Interviewer: The site on this target, a DUF4160 domain-containing protein from Longimicrobium sp., mixes aromatic and small side chains with polar and charged ones, across helix and loop. How can a nanobody cover the greasy parts while satisfying the polar groups it buries? Both chains are numbered sequentially, without antibody numbering.

The target sequence is: MPTVLRVADFAFSFYSNEHEPAHVHATNGDGTAVIEIQTGRIMQELGQIRKKDVRRAVVLVAEHKDQLQSAWTDFAFRRGARK

The starting nanobody is: QVQLQESGGGLVQAGGSLRLSCAASERDSSISGMGWFRQGPGKEREFAAAISWSGDSTYYADSVKGRFTISRDNDKNTVYLQMNSLKPDDTAVYYCAALDLGPRSNYNDFGDNFYWGQGTQVTVSS

Predicted complex (target, then binder):
Amino acid sequence: MPTVLRVADFAFSFYSNEHEPAHVHATNGDGTAVIEIQTGRIMQELGQIRKKDVRRAVVLVAEHKDQLQSAWTDFAFRRGARK
Amino acid sequence: QVQLQESGGGLVQAGGSLRLSCAASERDSSISGMGWFRQGPGKEREFAAAISWSGDSTYYADSVKGRFTISRDNDKNTVYLQMNSLKPDDTAVYYCAALDLGPRSNYNDFGDNFYWGQGTQVTVSS
């Protein structure tokens, strides 16, 4: 999945699942936090990502919320054409 | 329920310009952006341009970059597509769409995340 934001040691990317709310995968060297963009809710933790880094990722999603929501708009429109 | 009404389509010579408009019947708080798809003769529907409510960011398909500009009203109920340097290959039905982040009862494909207009024909003659 292409990276939509790189901040600190995180790469943020989207998965293509039409059955889930807007969310982003924040991936560092240890693992991934899956975070709902509108609320900052942690949906999933994958790999061995440290709790301090999950908390950092939630803060970064909130700080970049407008950018991530705009990137989700681009992502959704490009996928909507494929019907 | 949101209804979308397109306008501004028509016949134009290659190199010409047209401006499409799309008005939403009401503002829905779950709408996060609006944009345009197009479907040419014998082709699949394709993305053309979109604008996000967050930060007013704009996005374009490679085929229209530099020639098309999407914008919206201050009240956020109407979006426009300014189409310049039109080519015969731009001939298509143009559909306005609004991306809805609210819950839906049926998600059969990603297009179900959108409200759709009825379409407006753009024909570019050589």

Designer: Every structure and binding effect here is computed, not measured. At the start, the binder's framework residues Phe37 and Phe47 lie against target Phe77, CDR2 meets the helix around target Ser70, and CDR3 reaches from that helix to the loop at target His19. Each round substitutes binder residues in the running best.

Interviewer: In the first round, do G55L, N106E and D109Y improve binding?

Designer: Yes, in the prediction, so they form the running best. In CDR2, Leu55 gives target Asp66 a packing partner that glycine could not. In CDR3, Asp109 lay against target Lys83, whereas Tyr109 meets target His19, ring with ring. Position 106 has no steady contact either way. The added packing may help, but the three share the credit.

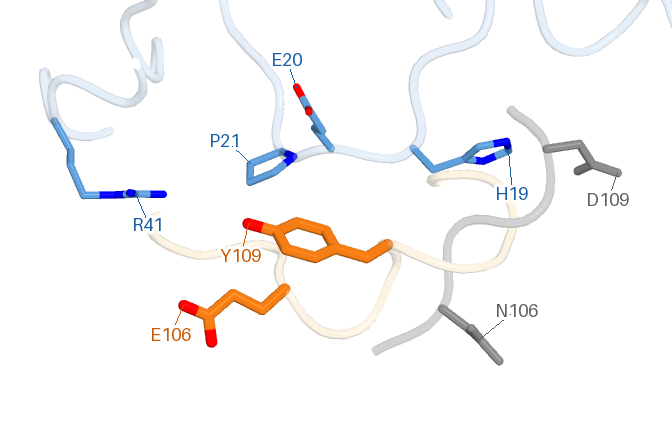
D109Y and N106E near target His19, Glu20, Pro21 and Arg41, with old side chains gray, new ones orange and target residues blue. Here and below, any dashes link polar atoms that lie close in one sampled model; the text goes by what most predictions agree on, which may be fewer bonds.

Interviewer: Is binding preserved, improved or reduced following Y59H, Y109N and F114M?

Designer: Sharply reduced, as modelled, with no reliable pose. Tyr59 in CDR2 hydrogen-bonded to target Ser70 and packed against Asp74; histidine is shorter. Tyr109 covered target His19, and Phe114 in CDR3 covered target Ala76 and Phe77. Replacing three large rings probably costs too much fit.

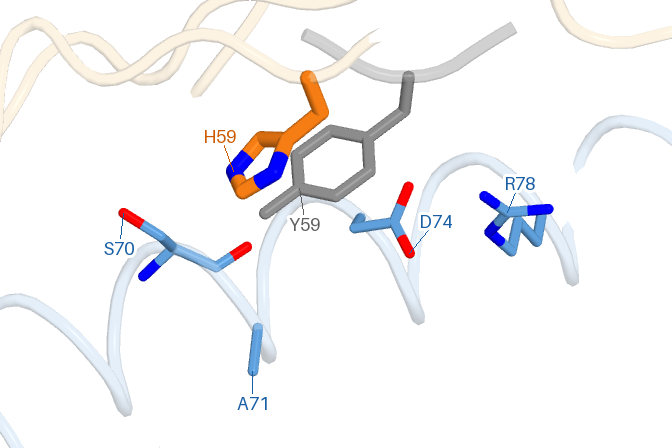
Y59H beside target Ser70, Ala71, Asp74 and Arg78.

Interviewer: Can I order S57N, N108G and N113L without worrying about losing binding?

Designer: Yes, predicted binding holds steady, though the running best stays unchanged. In CDR2, Asn57 keeps the hydrogen bond that serine made to target Ser70. The two CDR3 asparagines only grazed the target, so there was seemingly little to lose.

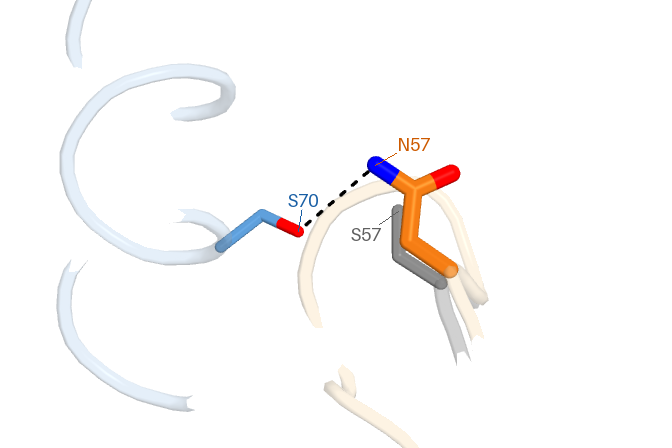
S57N beside target Ser70.

Interviewer: Is this binder improved by S52T, L101V and G111R?

Designer: It appears not; predicted binding worsens. Thr52 in CDR2 shifts its hydrogen bond from target Thr73 to Ser70. In CDR3, leucine packed against target Ala22 and Gln69, which the shorter Val101 only brushes, and Arg111 finds no steady partner. Binder Ser54 and Tyr59 also lose hydrogen bonds, suggesting a looser fit.

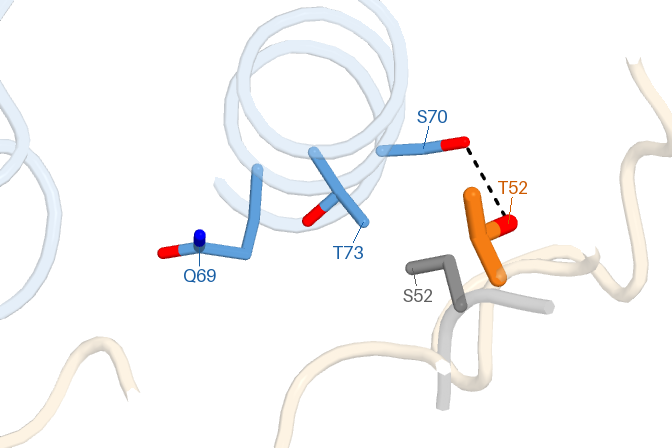
S52T beside target Gln69, Ser70 and Thr73.

Interviewer: Do G35T, Y59L and L99K improve binding?

Designer: No, they make predicted binding far worse, and the pose becomes uncertain. Leu59 cannot supply tyrosine's hydrogen bonds to target Ser70. Lys99 puts a charge where CDR3 packed against target Thr73 and Ala76, and Thr35 adds bulk in CDR1 next to target Phe77. Any of these could be responsible.

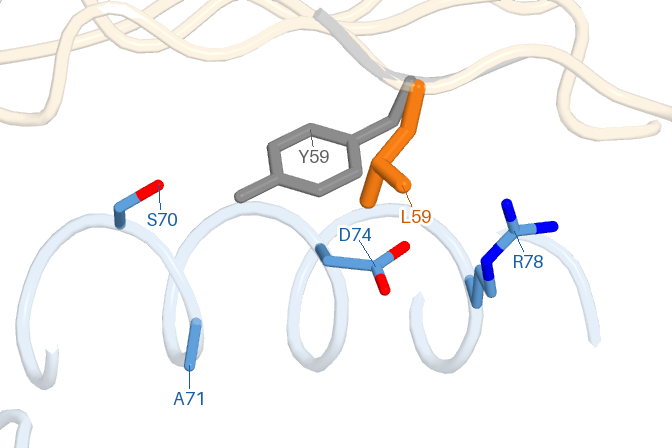
Y59L beside target Ser70, Ala71, Asp74 and Arg78.

Interviewer: Following L55G and L101G, is binding preserved, improved or reduced?

Designer: Greatly reduced in the model, which cannot place the binder with confidence. Leu55 rested on target Asp66, and Leu101 on target Ala22 and Gln69. Glycine removes both side chains and frees the backbone, so two loops may loosen at once.

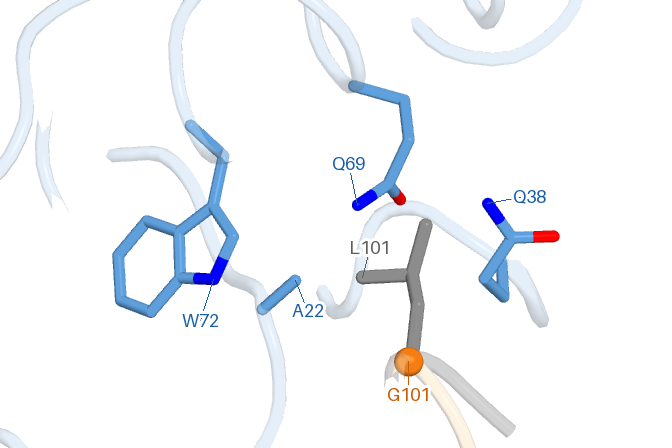
L101G beside target Ala22, Gln38, Gln69 and Trp72.

Interviewer: Could I order Y59F, P103S and F114Y without risking binding?

Designer: No, binding is expected to drop steeply, with no dependable pose. Phe59 lacks the hydroxyl for bonding to target Ser70, while Tyr114 adds one at the nonpolar contact with target Ala76 and Phe77. Ser103 replaces a rigid CDR3 proline that skimmed target Glu36 and Gln38. Hydroxyl placement may matter, though neither swap is isolated.

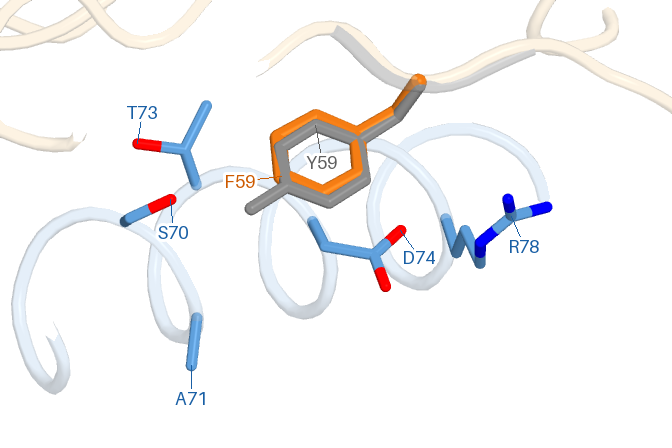
Y59F beside target Ser70, Ala71, Thr73, Asp74 and Arg78.

Interviewer: Is the binder improved by G102S, N108G and G111S?

Designer: It appears so in the prediction, and this becomes the running best. All three CDR3 positions touch the target only lightly, before and after. Nearby, however, binder Leu101 gains a backbone-to-backbone hydrogen bond with target Ala22, and binder Pro103 settles against target His19 and Glu20. I infer that moving the glycines lets the loop sit better.

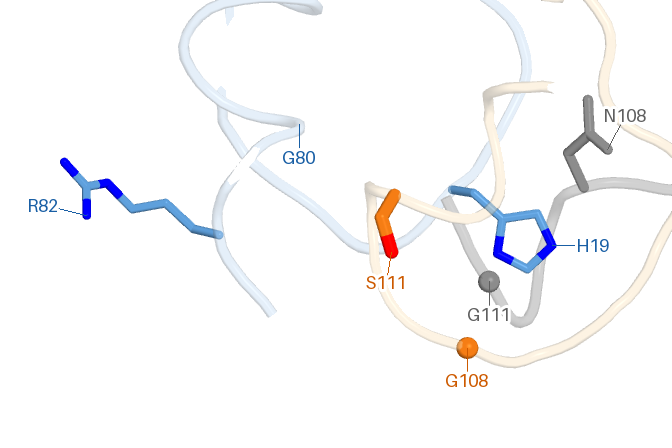
G111S and N108G near target His19, Gly80 and Arg82.

Interviewer: Do M34R, S52D and L99Y improve binding?

Designer: No, modelled binding is much worse and no trustworthy pose emerges. Ser52 hydrogen-bonded to target Thr73, in a close fit that may not suit a charge. Tyr99 could crowd target Thr73, Ala76 and Phe77, where leucine packed. Met34 in CDR1 hardly reached the target, but arginine there might disturb the nanobody's own core.

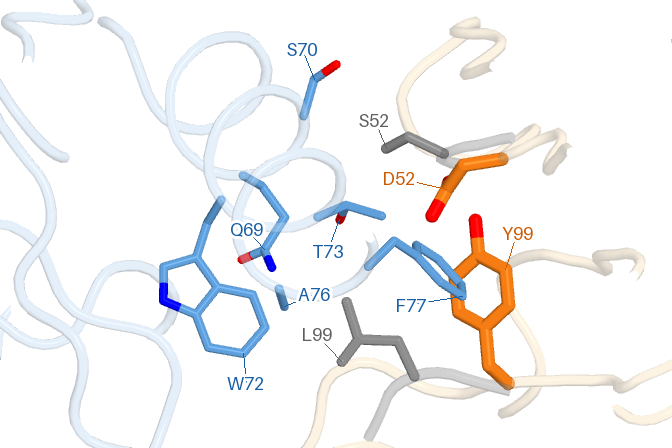
L99Y and S52D near target Gln69, Ser70, Trp72, Thr73, Ala76 and Phe77.

Interviewer: Is binding preserved, improved or reduced with Y59W and Y107Q?

Designer: Reduced, by prediction. Trp59 packs against target Ser70, Thr73 and Asp74 but loses tyrosine's hydrogen bonds to Ser70, and neighboring binder Tyr60 loses its backbone bond to target Arg78. In CDR3, Gln107 gives up a faint contact with target Glu18 and His19. Extra ring surface apparently does not cover these losses.

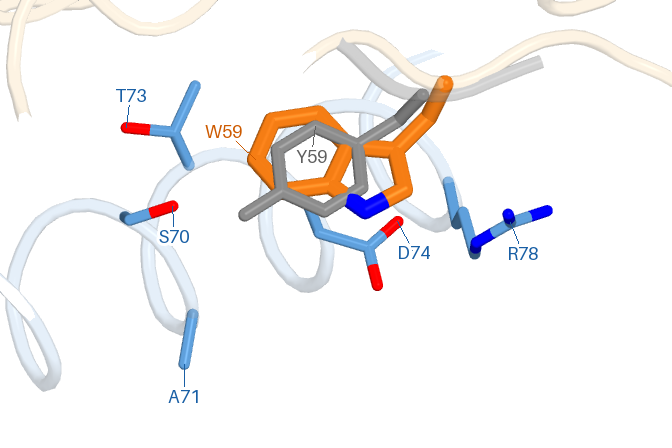
Y59W beside target Ser70, Ala71, Thr73, Asp74 and Arg78.

Interviewer: Can I order D56G, P103K and N113L without fear of losing binding?

Designer: Yes, binding is predicted to improve, and all three join the running best. The contacts do not explain it well. Position 56 in CDR2 has no steady partner, Lys103 trades proline's packing on target His19 and Glu20 for a glancing touch, and Leu113 leaves target His19 to brush Trp72. Removing an acid and adding a base might suit the site's acidic residues.

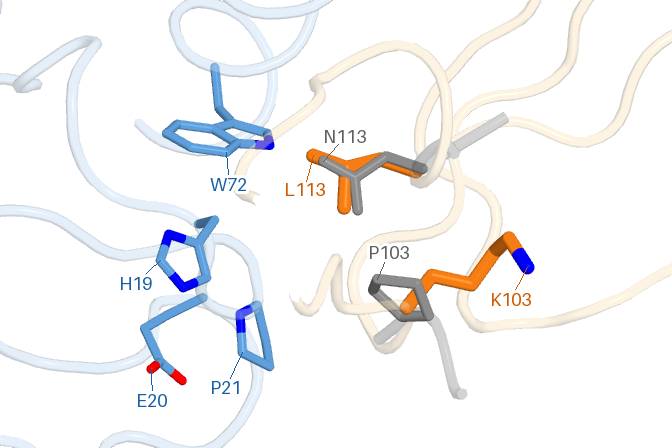
P103K and N113L near target His19, Glu20, Pro21 and Trp72.

Interviewer: Is this binder improved by G35L, L99W and L101S?

Designer: It appears not; predicted binding falls heavily and the pose is unresolved. Leu35 and Trp99 both add bulk near target Phe77, where glycine and leucine fitted. Ser101 removes most of a side chain that packed against target Ala22, Gln38, Gln69 and Trp72. One spot may be overfilled and the other left hollow.

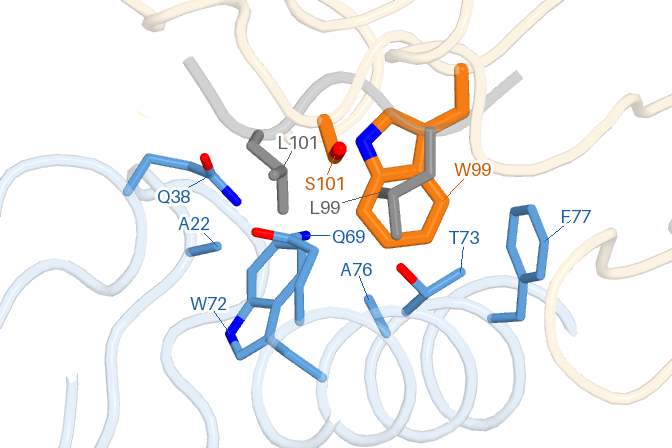
L99W and L101S near target Ala22, Gln38, Gln69, Trp72, Thr73, Ala76 and Phe77.

Interviewer: Do G35Y, S105Q and F110S improve binding?

Designer: No, computed binding is far worse, without a credible pose. Phe110 in CDR3 nestled among target Ser16, Trp72, Phe75, Ala76 and Arg79, a largely nonpolar space that serine cannot fill. Tyr35 may also crowd target Phe77. Ser105 in CDR3 only grazed target His19, making it a weaker suspect.

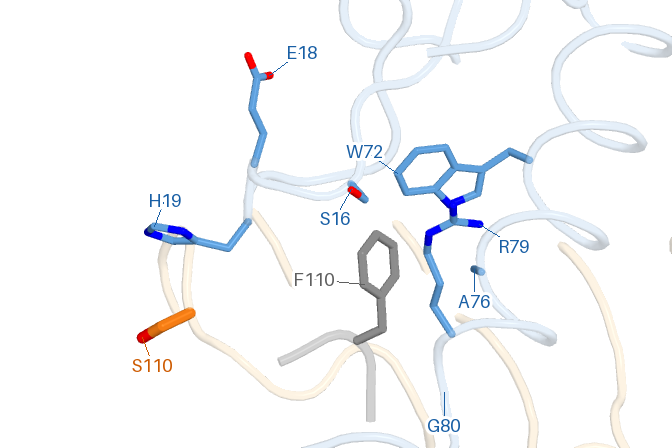
F110S near target Ser16, Glu18, His19, Trp72, Ala76, Arg79 and Gly80.

Interviewer: After S30D, L99K and F114R, is binding preserved, improved or reduced?

Designer: Strongly reduced in the prediction, and the binder has no settled position. Leu99 and Phe114 together covered target Ala76 and Phe77. Lysine and arginine bring charges to that greasy patch, where shedding water is probably costly. Ser30 in CDR1 made only a slight contact, with target Gln38.

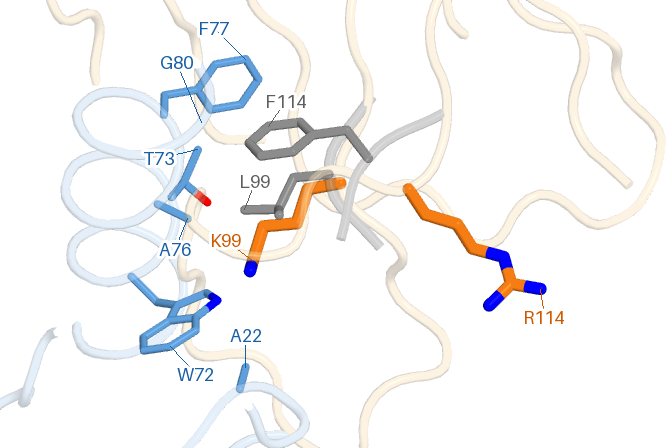
L99K and F114R near target Ala22, Trp72, Thr73, Ala76, Phe77 and Gly80.

Interviewer: Can I order S32G and L101F without worrying about binding?

Designer: Yes, modelled binding improves, and this becomes the running best. Phe101 keeps leucine's backbone bond to target Ala22 and its packing against Ala22, Gln38, Gln69 and Trp72. Gly32 in CDR1 gives up a hydrogen bond to target Thr73. The ring may fill the same space more fully, though glycine could contribute too.

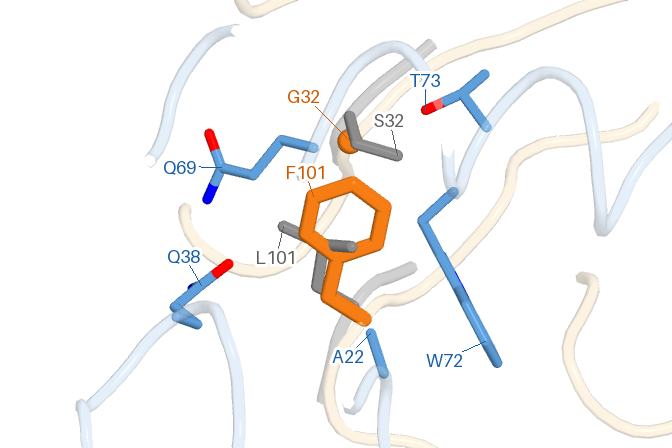
L101F and S32G near target Ala22, Gln38, Gln69, Trp72 and Thr73.

Interviewer: Is the binder improved by G35P, S54A and S102N?

Designer: It appears not; predicted binding worsens greatly. Ala54 in CDR2 still touches target Asp66 but loses serine's hydrogen bonds to Asp66 and Ser70. Pro35 now packs against target Phe77 while binder Phe37 loses that contact, so the new contact may displace a better one. Asn102 stays peripheral.

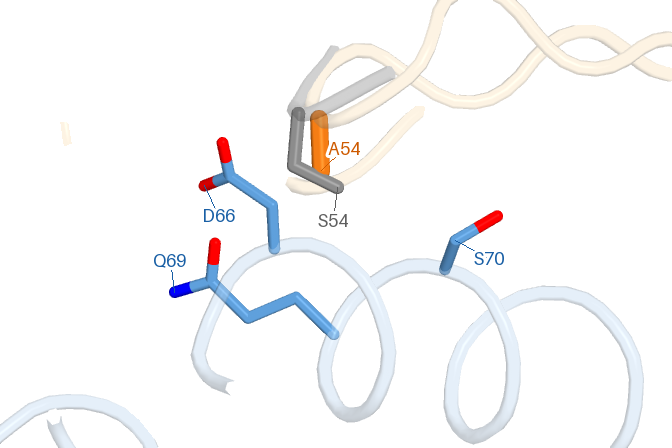
S54A beside target Asp66, Gln69 and Ser70.

Interviewer: Do S54E and F101G improve binding?

Designer: No, they make predicted binding worse. Glu54 loses serine's hydrogen bonds and sets a negative charge near target Asp66. Gly101 retains the backbone bond to target Ala22 but none of the ring's packing. A pose survives here, so glycine at 101 need not abolish it, but repulsion and lost packing plausibly both cost something.

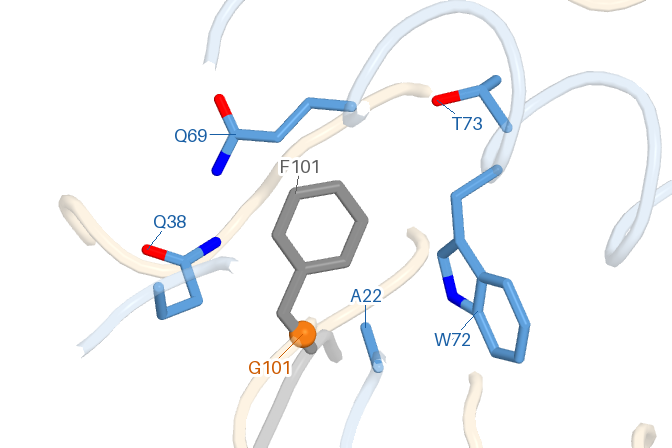
F101G beside target Ala22, Gln38, Gln69, Trp72 and Thr73.

Interviewer: Is binding preserved, improved or reduced following S102G and Y109D?

Designer: Preserved, as modelled, and the running best stands. Both restore starting residues. Position 102 skims target Pro21 either way, and Asp109 lies against target Lys83, as Tyr109 does by this stage. Neither side chain seems essential in this background, although each arrived in an improving round.

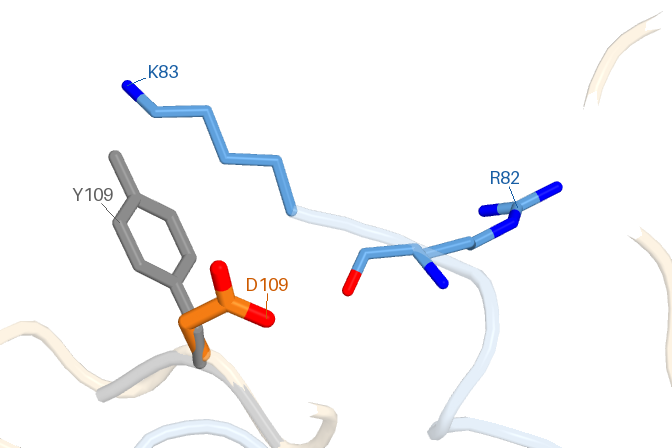
Y109D beside target Arg82 and Lys83.

Interviewer: Can I order G35P, S54D and S111V without worrying about losing binding?

Designer: No, binding is expected to fall sharply, with no convincing pose. Asp54 would bring a like charge toward target Asp66, where serine hydrogen-bonded. Val111 lacks the hydroxyl that bonded to the backbone of target Arg82, and Pro35 again replaces the glycine beside target Phe77. Their effects cannot be separated.

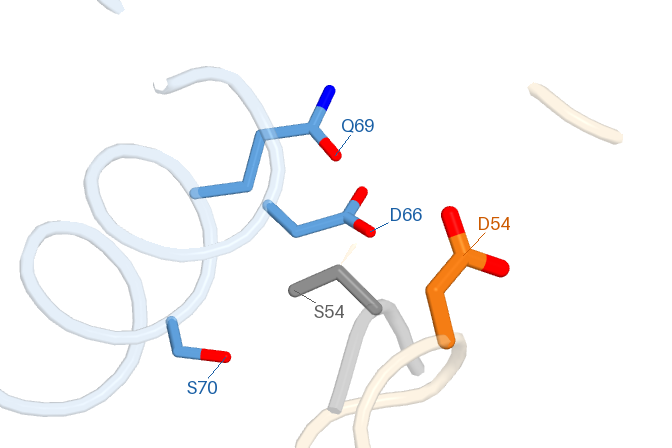
S54D beside target Asp66, Gln69 and Ser70.

Interviewer: Which design is best overall?

Designer: The one carrying S32G, G55L, D56G, L101F, G102S, P103K, N106E, N108G, D109Y, G111S and N113L. Its modelled interface is confident, and its predicted binding is far better than the starting design's.

Its sequence is: QVQLQESGGGLVQAGGSLRLSCAASERDSSIGGMGWFRQGPGKEREFAAAISWSLGSTYYADSVKGRFTISRDNDKNTVYLQMNSLKPDDTAVYYCAALDFSKRSEYGYFSDLFYWGQGTQVTVSS

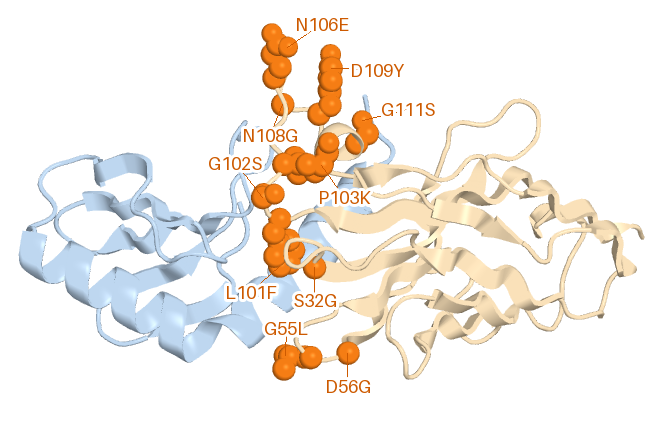
The final complex, with the target pale blue, the binder pale orange and side chains that differ from the start as orange spheres.

Interviewer: What does this target want from a binder?

Designer: The predictions favor nonpolar cover for target Ala76 and Phe77, from binder Leu99 and Phe114 together with framework Phe37 and Phe47. They favor large hydrophobic side chains around target Trp72, with phenylalanine at binder positions 101 and 110. Around target Asp66 and Ser70, they favor small hydrogen-bonding serines at 52 and 54, leucine at 55, and tyrosine at 59 for both its ring and its hydroxyl. At the edges, binder Arg104 forms a salt bridge with target Glu20 and Ser111 bonds to the backbone of target Arg82, while positions 57, 102 and 109 appear more forgiving.

Since substitutions always came in groups, the cautions are inferences too. The predictions argue against charge or extra bulk at binder position 99, charge at 114, acids at 54 facing target Asp66, smaller side chains at 101 or 110, and replacing Tyr59 or Gly35.